# Mutating a nanobody at its interface with Elongin-B

The target was Elongin-B: MYVFLTIRRHKTTIFTDAKDSNTLFELKRIVEGILKRPPDKQQMYKDDQLLDHGKTLGECGFTSQTARPQAPATVGLAFRADEAFETLKI

The starting binder was a nanobody of 117 residues: EVQLVESGGGLVQTGGSLRLSCTASGSISSFRVMGWYRQVPGTQYELVAGITLGGYTNYEDSVKGRFTISRDNAKNTLYLQMNSLKPEDTGMYYCAGIIRGRITLSWGQGTQVTVSS

Folding the sequences together gives this model.
Amino acid sequence: MYVFLTIRRHKTTIFTDAKDSNTLFELKRIVEGILKRPPDKQQMYKDDQLLDHGKTLGECGFTSQTARPQAPATVGLAFRADEAFETLKI
Amino acid sequence: EVQLVESGGGLVQTGGSLRLSCTASGSISSFRVMGWYRQVPGTQYELVAGITLGGYTNYEDSVKGRFTISRDNAKNTLYLQMNSLKPEDTGMYYCAGIIRGRITLSWGQGTQVTVSS
């Protein structure tokens, strides 16, 4: 099943689809292609909860019913600075 | 590797219109999601409009009613019609697409839009 997502960091937005069987790691690869930050420098969030990069989108609670093309679900994104990951702001 | 090339940017006065085009080196029907993004240098990317293969559109609130995204699969082209342009619409506009079956991103080089007061 396909899910539709907006990946947000500050004012940055990426609109994408994925299968619910895709992993968070695969999603981080999309971010790497656009924003040039490798997956190990990224953290992703659903509703302030840090997501495990080894889980599927479906395991993280993204469904085709709630992540629709006209109303995509939001994935929060934070990058690692020199010492720590930045504070997530959604 | 599908390449995307943006065109149609330029200098226009407030209230004016521009039509951006994004032409693919391969078939755009291989992209399930395409979109237009914009950036003022030194700022973050902002989604302007997205469109699915099925025709669903998603617009940033600040452009709703002024911008229209469309795709022409026969011409391998994605369009952004921009009407009632404002100075805050100034930026580099990029076309992007996600290829079916895997998360594979194609991203264009950009076209500059400058809206003068």
């Amino acid at each position: 099943m396909y899910v539709f997502l907006t990946i947000r960091r500050h004012k940055t937005t990426i609109f994408t689809d994925a299968k619910d069987s895709n992993t968070l790691f695969e999603l981080k690869r999309i971010v790497e292609g656009i924003l040039k930050r490798p997956p190990d420098k990224q953290q992703m969030y659903k509703d302030d909860q840090l997501l495990d990069h080894g889980k599927t989108l479906g395991e993280c609670g993204f469904t085709s019913q709630t992540a629709r093309p006209q109303a995509p679900a939001t994935v929060g994104l934070a990058f690692r600075a020199d010492e720590a990951f930045e504070t997530l702001k959604i | 590797e599908v390449q995307l090339v943006e065109s149609g940017g330029g200098l226009v006065q407030t209230g004016g219109s521009l039509r951006l085009s994004c032409t693919a080196s391969g078939s755009i029907s291989s992209f399930r999601v395409m979109g237009w993004y914009r950036q003022v240098p030194g700022t973050q990317y902002e989604l302007v409009a997205g469109i699915t293969l099925g025709g669903y559109t998603n617009y940033e609130d600040s452009v709703k009613g002024r911008f229209t995204i469309s795709r022409d699969n026969a011409k391998n082209t994605l369009y952004l019609q921009m009407n009632s342009l404002k100075p805050e619409d100034t930026g580099m506009y990029y076309c992007a697409g996600i290829i079916r079956g895997r998360i594979t991103l194609s991203w264009g080089q950009g076209t500059q839009v400058t809206v003068s007061s």

Residues are numbered sequentially along each chain, not by an antibody scheme. The site centered on a target strand running from Thr12 to Asp17. It was flanked by target Tyr2, Phe4 and the loop residues Pro69 and Gln70, and by a target helix bearing Glu26, Ile30 and Ile34. The nanobody met this surface with its framework and its three binding loops, CDR1, CDR2 and CDR3.

Each variant carried one mutation in the template, the best nanobody up to that point. Nothing was assayed, and all structures and effects on binding were predicted by a model.

## Isoleucine in place of Val33

Val33, in CDR1, lay against target Phe4, Phe15, Thr16 and Asp17. Isoleucine in its place was predicted to be harmless but no help, and the template was kept. The new side chain touched the same residues, suggesting room for an extra carbon but little to gain from it.

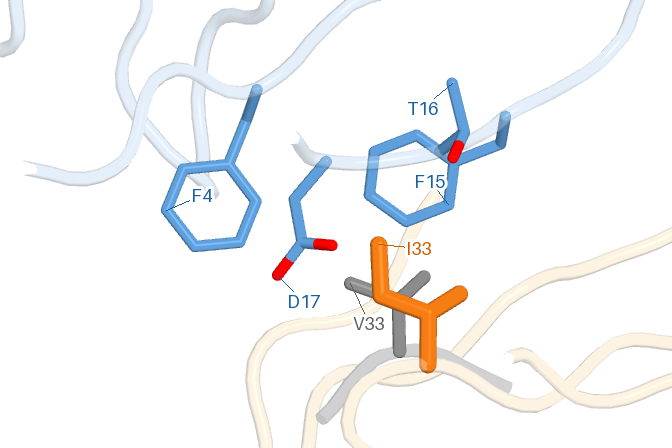
Isoleucine (orange) in place of Val33 (gray), with target Phe4, Phe15, Thr16 and Asp17 in blue. Here and below, any dashes link polar atoms that lie close in one sampled model; the description keeps to bonds found in a majority of the models.

## Serine in place of Thr52

Thr52, in CDR2, rested on target Phe4. With serine there, predicted affinity fell, so threonine stayed. The model could not place this variant reliably. Serine keeps the hydroxyl but lacks the methyl group, which may have helped seat the loop against the aromatic ring.

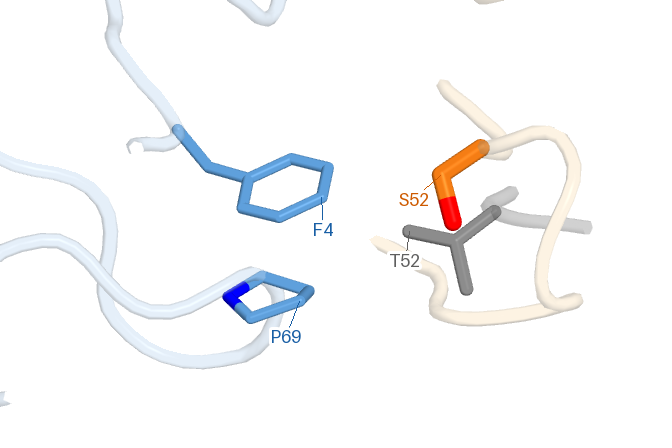
Serine in place of Thr52, with target Phe4 and Pro69.

## Tyrosine in place of Arg32

Arg32, in CDR1, touched target Tyr2 and formed a salt bridge with target Asp17. The tyrosine variant was expected to be a weaker binder and was set aside. Its binding geometry was uncertain, so contacts could not explain the result. A broad, rigid ring may have been difficult to accommodate here.

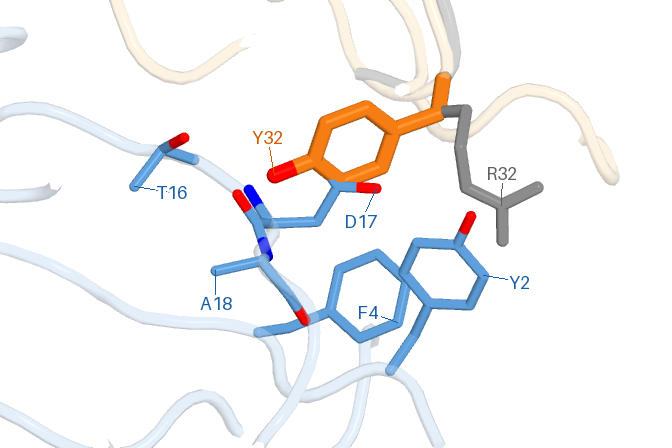
Tyrosine in place of Arg32, overlaid on the template's pose, with target Tyr2, Phe4 and Asp17.

## Phenylalanine in place of Leu105

Leu105, in CDR3, contacted target Gly33 and Ile34. Phenylalanine in its place was predicted to stabilize the complex, and this variant became the template.

The ring reached target Ile14, Thr16, Ile30 and Ile34, and probably filled the largely hydrophobic space between strand and helix better than leucine had. That apparently outweighed losses elsewhere: binder Gln44 gave up a hydrogen bond to target Thr12, and binder Ile103 parted from target Asn22 and Glu26.

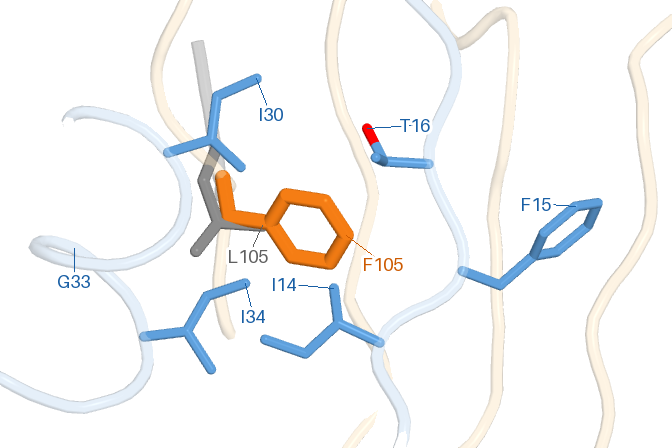
Phenylalanine in place of Leu105, with target Ile14, Thr16, Ile30, Gly33 and Ile34.

## Arginine in place of Val33

Binder Val33 still sat against target Phe4 and the strand from Phe15 to Asp17. With arginine there, the nanobody was far less likely to bind, by the model, and valine was retained. No dependable arrangement of the complex emerged. A long, charged side chain probably could not fit a spot suited to compact hydrocarbon, even with target Asp17 nearby.

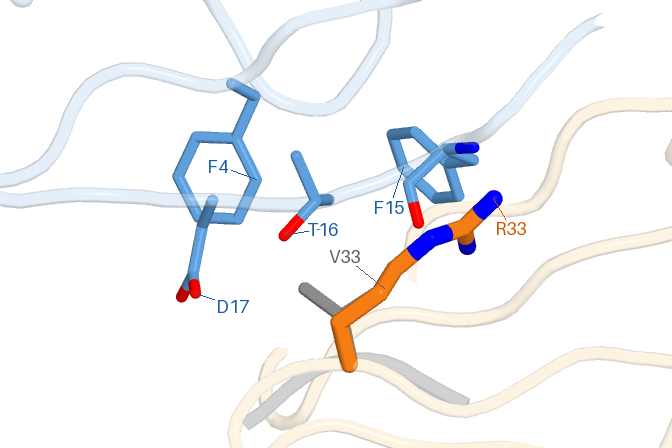
Arginine in place of Val33, overlaid on the template's pose, with target Phe4, Phe15, Thr16 and Asp17.

## Leucine in place of Ile103

In the template, Ile103 of CDR3 only grazed target Arg29 and Ile30. Predicted affinity rose with leucine, and the mutation was carried forward. Leu103 settled against target Glu26 and Ile30, while binder Gln44 regained its hydrogen bond to target Thr12. The two amino acids are isomers, so the benefit probably came from shape, with a branch farther from the backbone meeting the helix more closely.

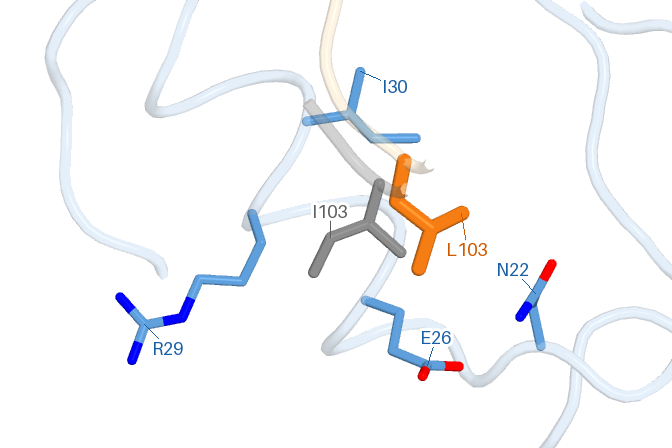
Leucine in place of Ile103, with target Glu26, Arg29 and Ile30.

## Leucine in place of Arg32

Binder Arg32 now touched target Tyr2, Phe4 and Asp17, with a hydrogen bond to the tyrosine and a salt bridge to the aspartate. Leucine left predicted affinity about the same, and the template was unchanged.

Leu32 kept those neighbors without the polar bonds. Binder Arg100 and the backbone of binder Gly101 engaged target Tyr2, and binder Ile98 met target Ile30, although binder Phe105 lost target Thr16. Either these shifts compensated or the salt bridge had contributed little.

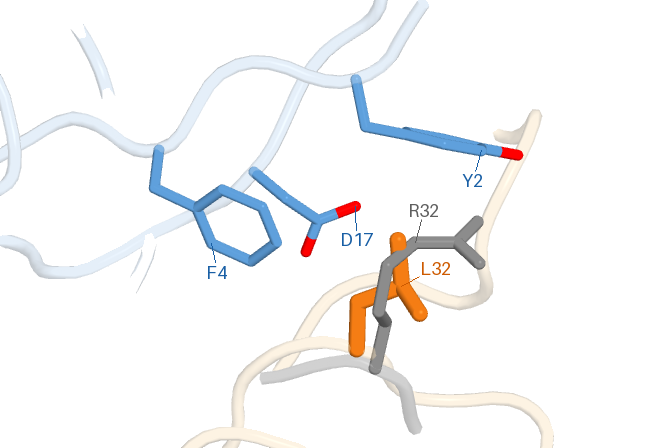
Leucine in place of Arg32, with target Tyr2, Phe4 and Asp17.

## Proline in place of Ile98

Ile98, in CDR3, made only glancing contact with target Thr16, Asp17 and Ile30. Proline was predicted to be helpful and joined the template. Pro98 rested against target Thr16, a modest change in contacts that did not fully explain the gain. Because proline restricts the backbone, it may have held the loop in a shape suited to the target.

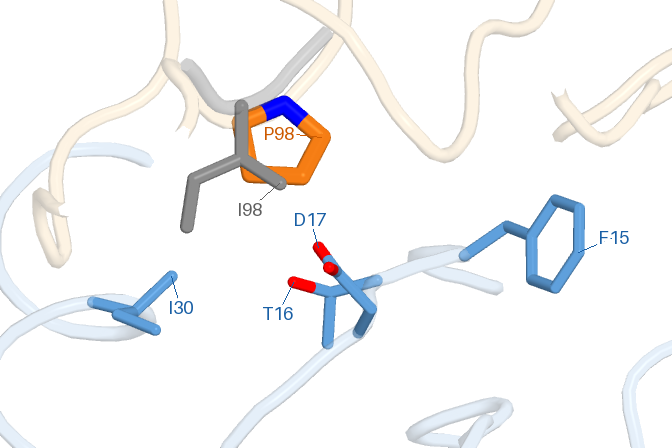
Proline in place of Ile98, with target Thr16, Asp17 and Ile30.

## Lysine in place of Val33

Binder Val33 had kept its contacts with target Phe4, Phe15, Thr16 and Asp17. Lysine was predicted to destabilize the complex severely and was rejected. As with arginine, the model found no convincing placement. Since isoleucine had been tolerated, the likely trouble was greater length together with the cost of burying a charge.

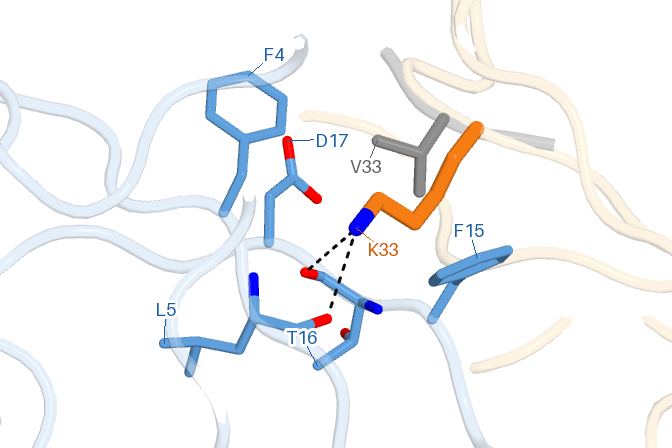
Lysine in place of Val33, with target Phe4, Phe15, Thr16 and Asp17.

## Glutamine in place of Phe105

Binder Phe105 spanned target Ile14, Thr16, Ile30 and Ile34. The glutamine variant was expected to bind more weakly, so the ring stayed. Gln105 formed a hydrogen bond to the backbone of target Phe15, but of the former partners it kept only Ile34. The new bond apparently could not repay the lost hydrophobic packing.

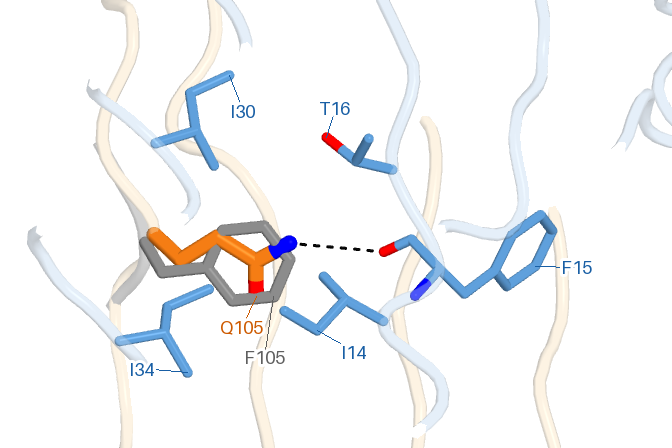
Glutamine in place of Phe105, with target Ile14, Phe15, Thr16, Ile30 and Ile34.

## Methionine in place of Tyr56

Tyr56, in CDR2, lay against target Pro69 and Gln70. Predicted affinity fell sharply with methionine, and tyrosine was retained. Met56 touched the same residues, while binder Thr52 lost contact with target Phe15, which hardly accounted for so large a fall. Aromatic rings often stack well on proline, and a flexible chain may have been a poor substitute for that flat face.

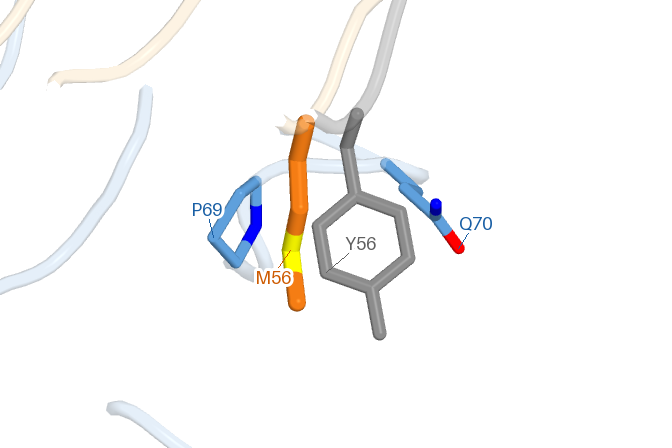
Methionine in place of Tyr56, with target Pro69 and Gln70.

## Serine in place of Phe105

The ring of binder Phe105 linked target Ile14 and Thr16 on the strand with Ile30 and Ile34 on the helix. Serine was predicted to be very harmful and was not adopted. Ser105 made no lasting contact with the target. Small and polar, it probably left empty a space that glutamine had at least partly occupied.

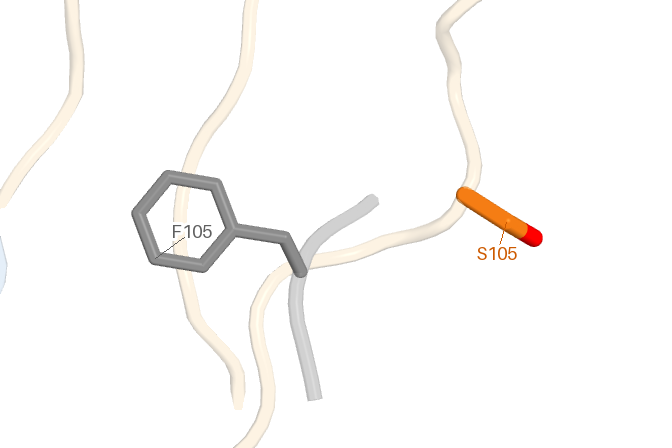
Serine in place of Phe105, with the template overlaid on the variant's pose and no target residue near enough to be drawn.

## Asparagine in place of Pro98

Binder Pro98 leaned on target Thr16. Asparagine made binding less likely, by the model, and proline remained. Asn98 formed hydrogen bonds to target Thr16 and the backbone of target Asp17. Such bonds replace ones made with water, and their net benefit may have been too small to offset a more flexible loop.

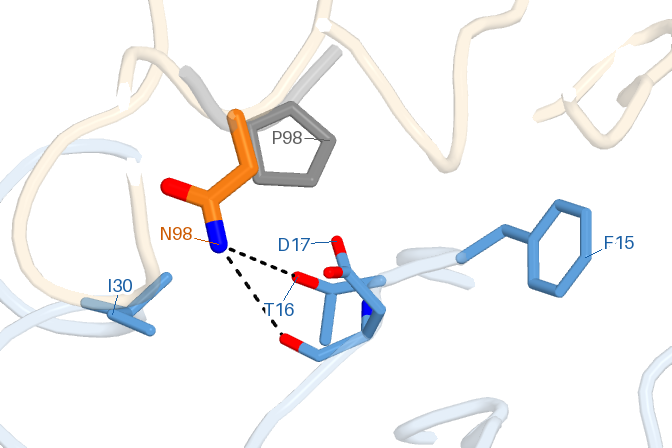
Asparagine in place of Pro98, with target Thr16 and Asp17.

## Glycine in place of Arg32

Binder Arg32 held its hydrogen bond to target Tyr2 and its salt bridge to target Asp17. Glycine, which removes the side chain altogether, was predicted to be roughly neutral, and the template stood.

Gly32 only brushed target Phe4 and Asp17. However, binder Arg100 took over the salt bridge and touched target Tyr2, and binder Leu103 reached target Ala18. An arginine from another loop thus appeared able to cover the loss.

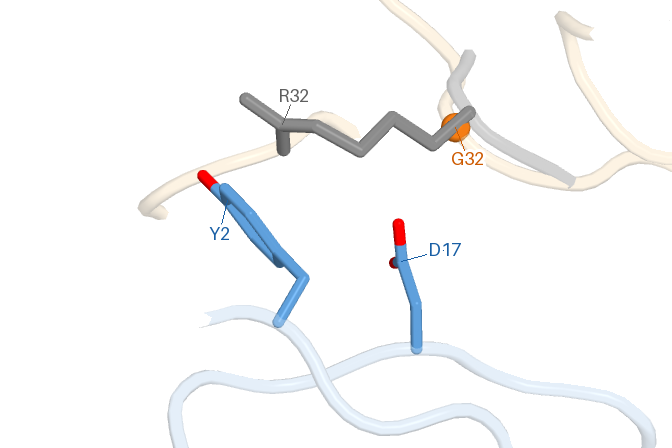
Glycine in place of Arg32, with target Tyr2 and Asp17.

## Isoleucine in place of Thr52

In this template, binder Thr52 nestled among target Phe4, Phe15 and Pro69. Isoleucine was predicted to destabilize the complex and was discarded. It touched the same residues, so the contacts gave no explanation. Together with the serine result, this suggested a close fit that favored threonine's size.

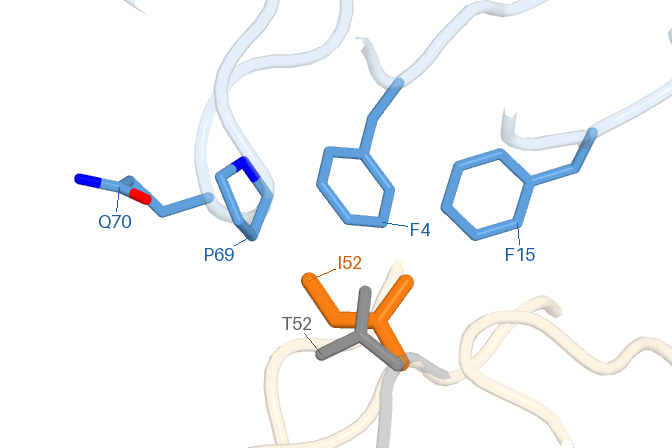
Isoleucine in place of Thr52, with target Phe4, Phe15 and Pro69.

## Arginine in place of Thr52

The partners of binder Thr52, target Phe4, Phe15 and Pro69, were all nonpolar. The arginine variant was expected to be a much weaker binder, and threonine was kept.

Arg52 touched target Phe4, Pro69 and Pro72 and formed a hydrogen bond to the Pro69 backbone, but lost target Phe15. Binder Leu53 and Asn58 gained contact with target Phe4 and Phe15, respectively, while the backbone of binder Tyr45 lost a hydrogen bond to target Thr12. The bulky, charged group may have shifted the nanobody into a poorer overall fit.

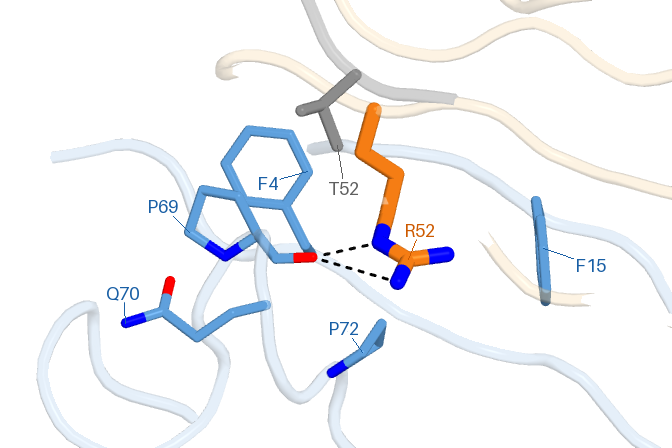
Arginine in place of Thr52, with target Phe4, Phe15, Pro69 and Pro72.

## The resulting design and what the predictions favor

The best design combined proline in place of Ile98, leucine in place of Ile103 and phenylalanine in place of Leu105, all in CDR3. It was expected to be a far stronger binder than the starting nanobody, and its interface was modelled with confidence.

Its sequence was: EVQLVESGGGLVQTGGSLRLSCTASGSISSFRVMGWYRQVPGTQYELVAGITLGGYTNYEDSVKGRFTISRDNAKNTLYLQMNSLKPEDTGMYYCAGPIRGRLTFSWGQGTQVTVSS

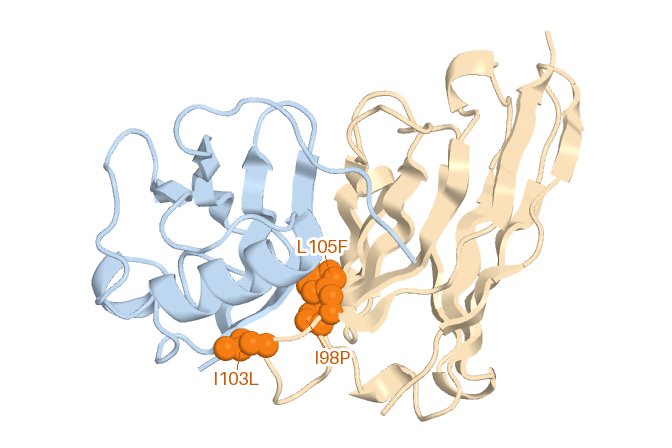
The final complex, with Elongin-B in pale blue, the nanobody in pale orange and the mutated side chains as orange spheres.

Against this face of Elongin-B, the predictions favor closely fitted, mostly nonpolar packing. In CDR3, they favor an aromatic ring at binder position 105 to span strand and helix, leucine at 103 against the helix, and proline at 98 beside target Thr16. In the other loops, they favor valine or isoleucine at 33, threonine at 52, and tyrosine at 56 against target Pro69.

The binder's framework residues Tyr37, Tyr45, Leu47 and Trp107 completed the modelled interface along the target strand and at target Ile34, but their preferences were not tested. Binder position 32 was comparatively forgiving, accepting arginine, leucine or glycine, though not tyrosine.

The predictions argue against long, positively charged side chains at binder positions 33 and 52, against shrinking or enlarging Thr52, and against giving up the rings at 56 and 105. New hydrogen bonds at 52, 98 and 105 each came with lower predicted affinity, so they appear to be a poor trade for a side chain that already fits.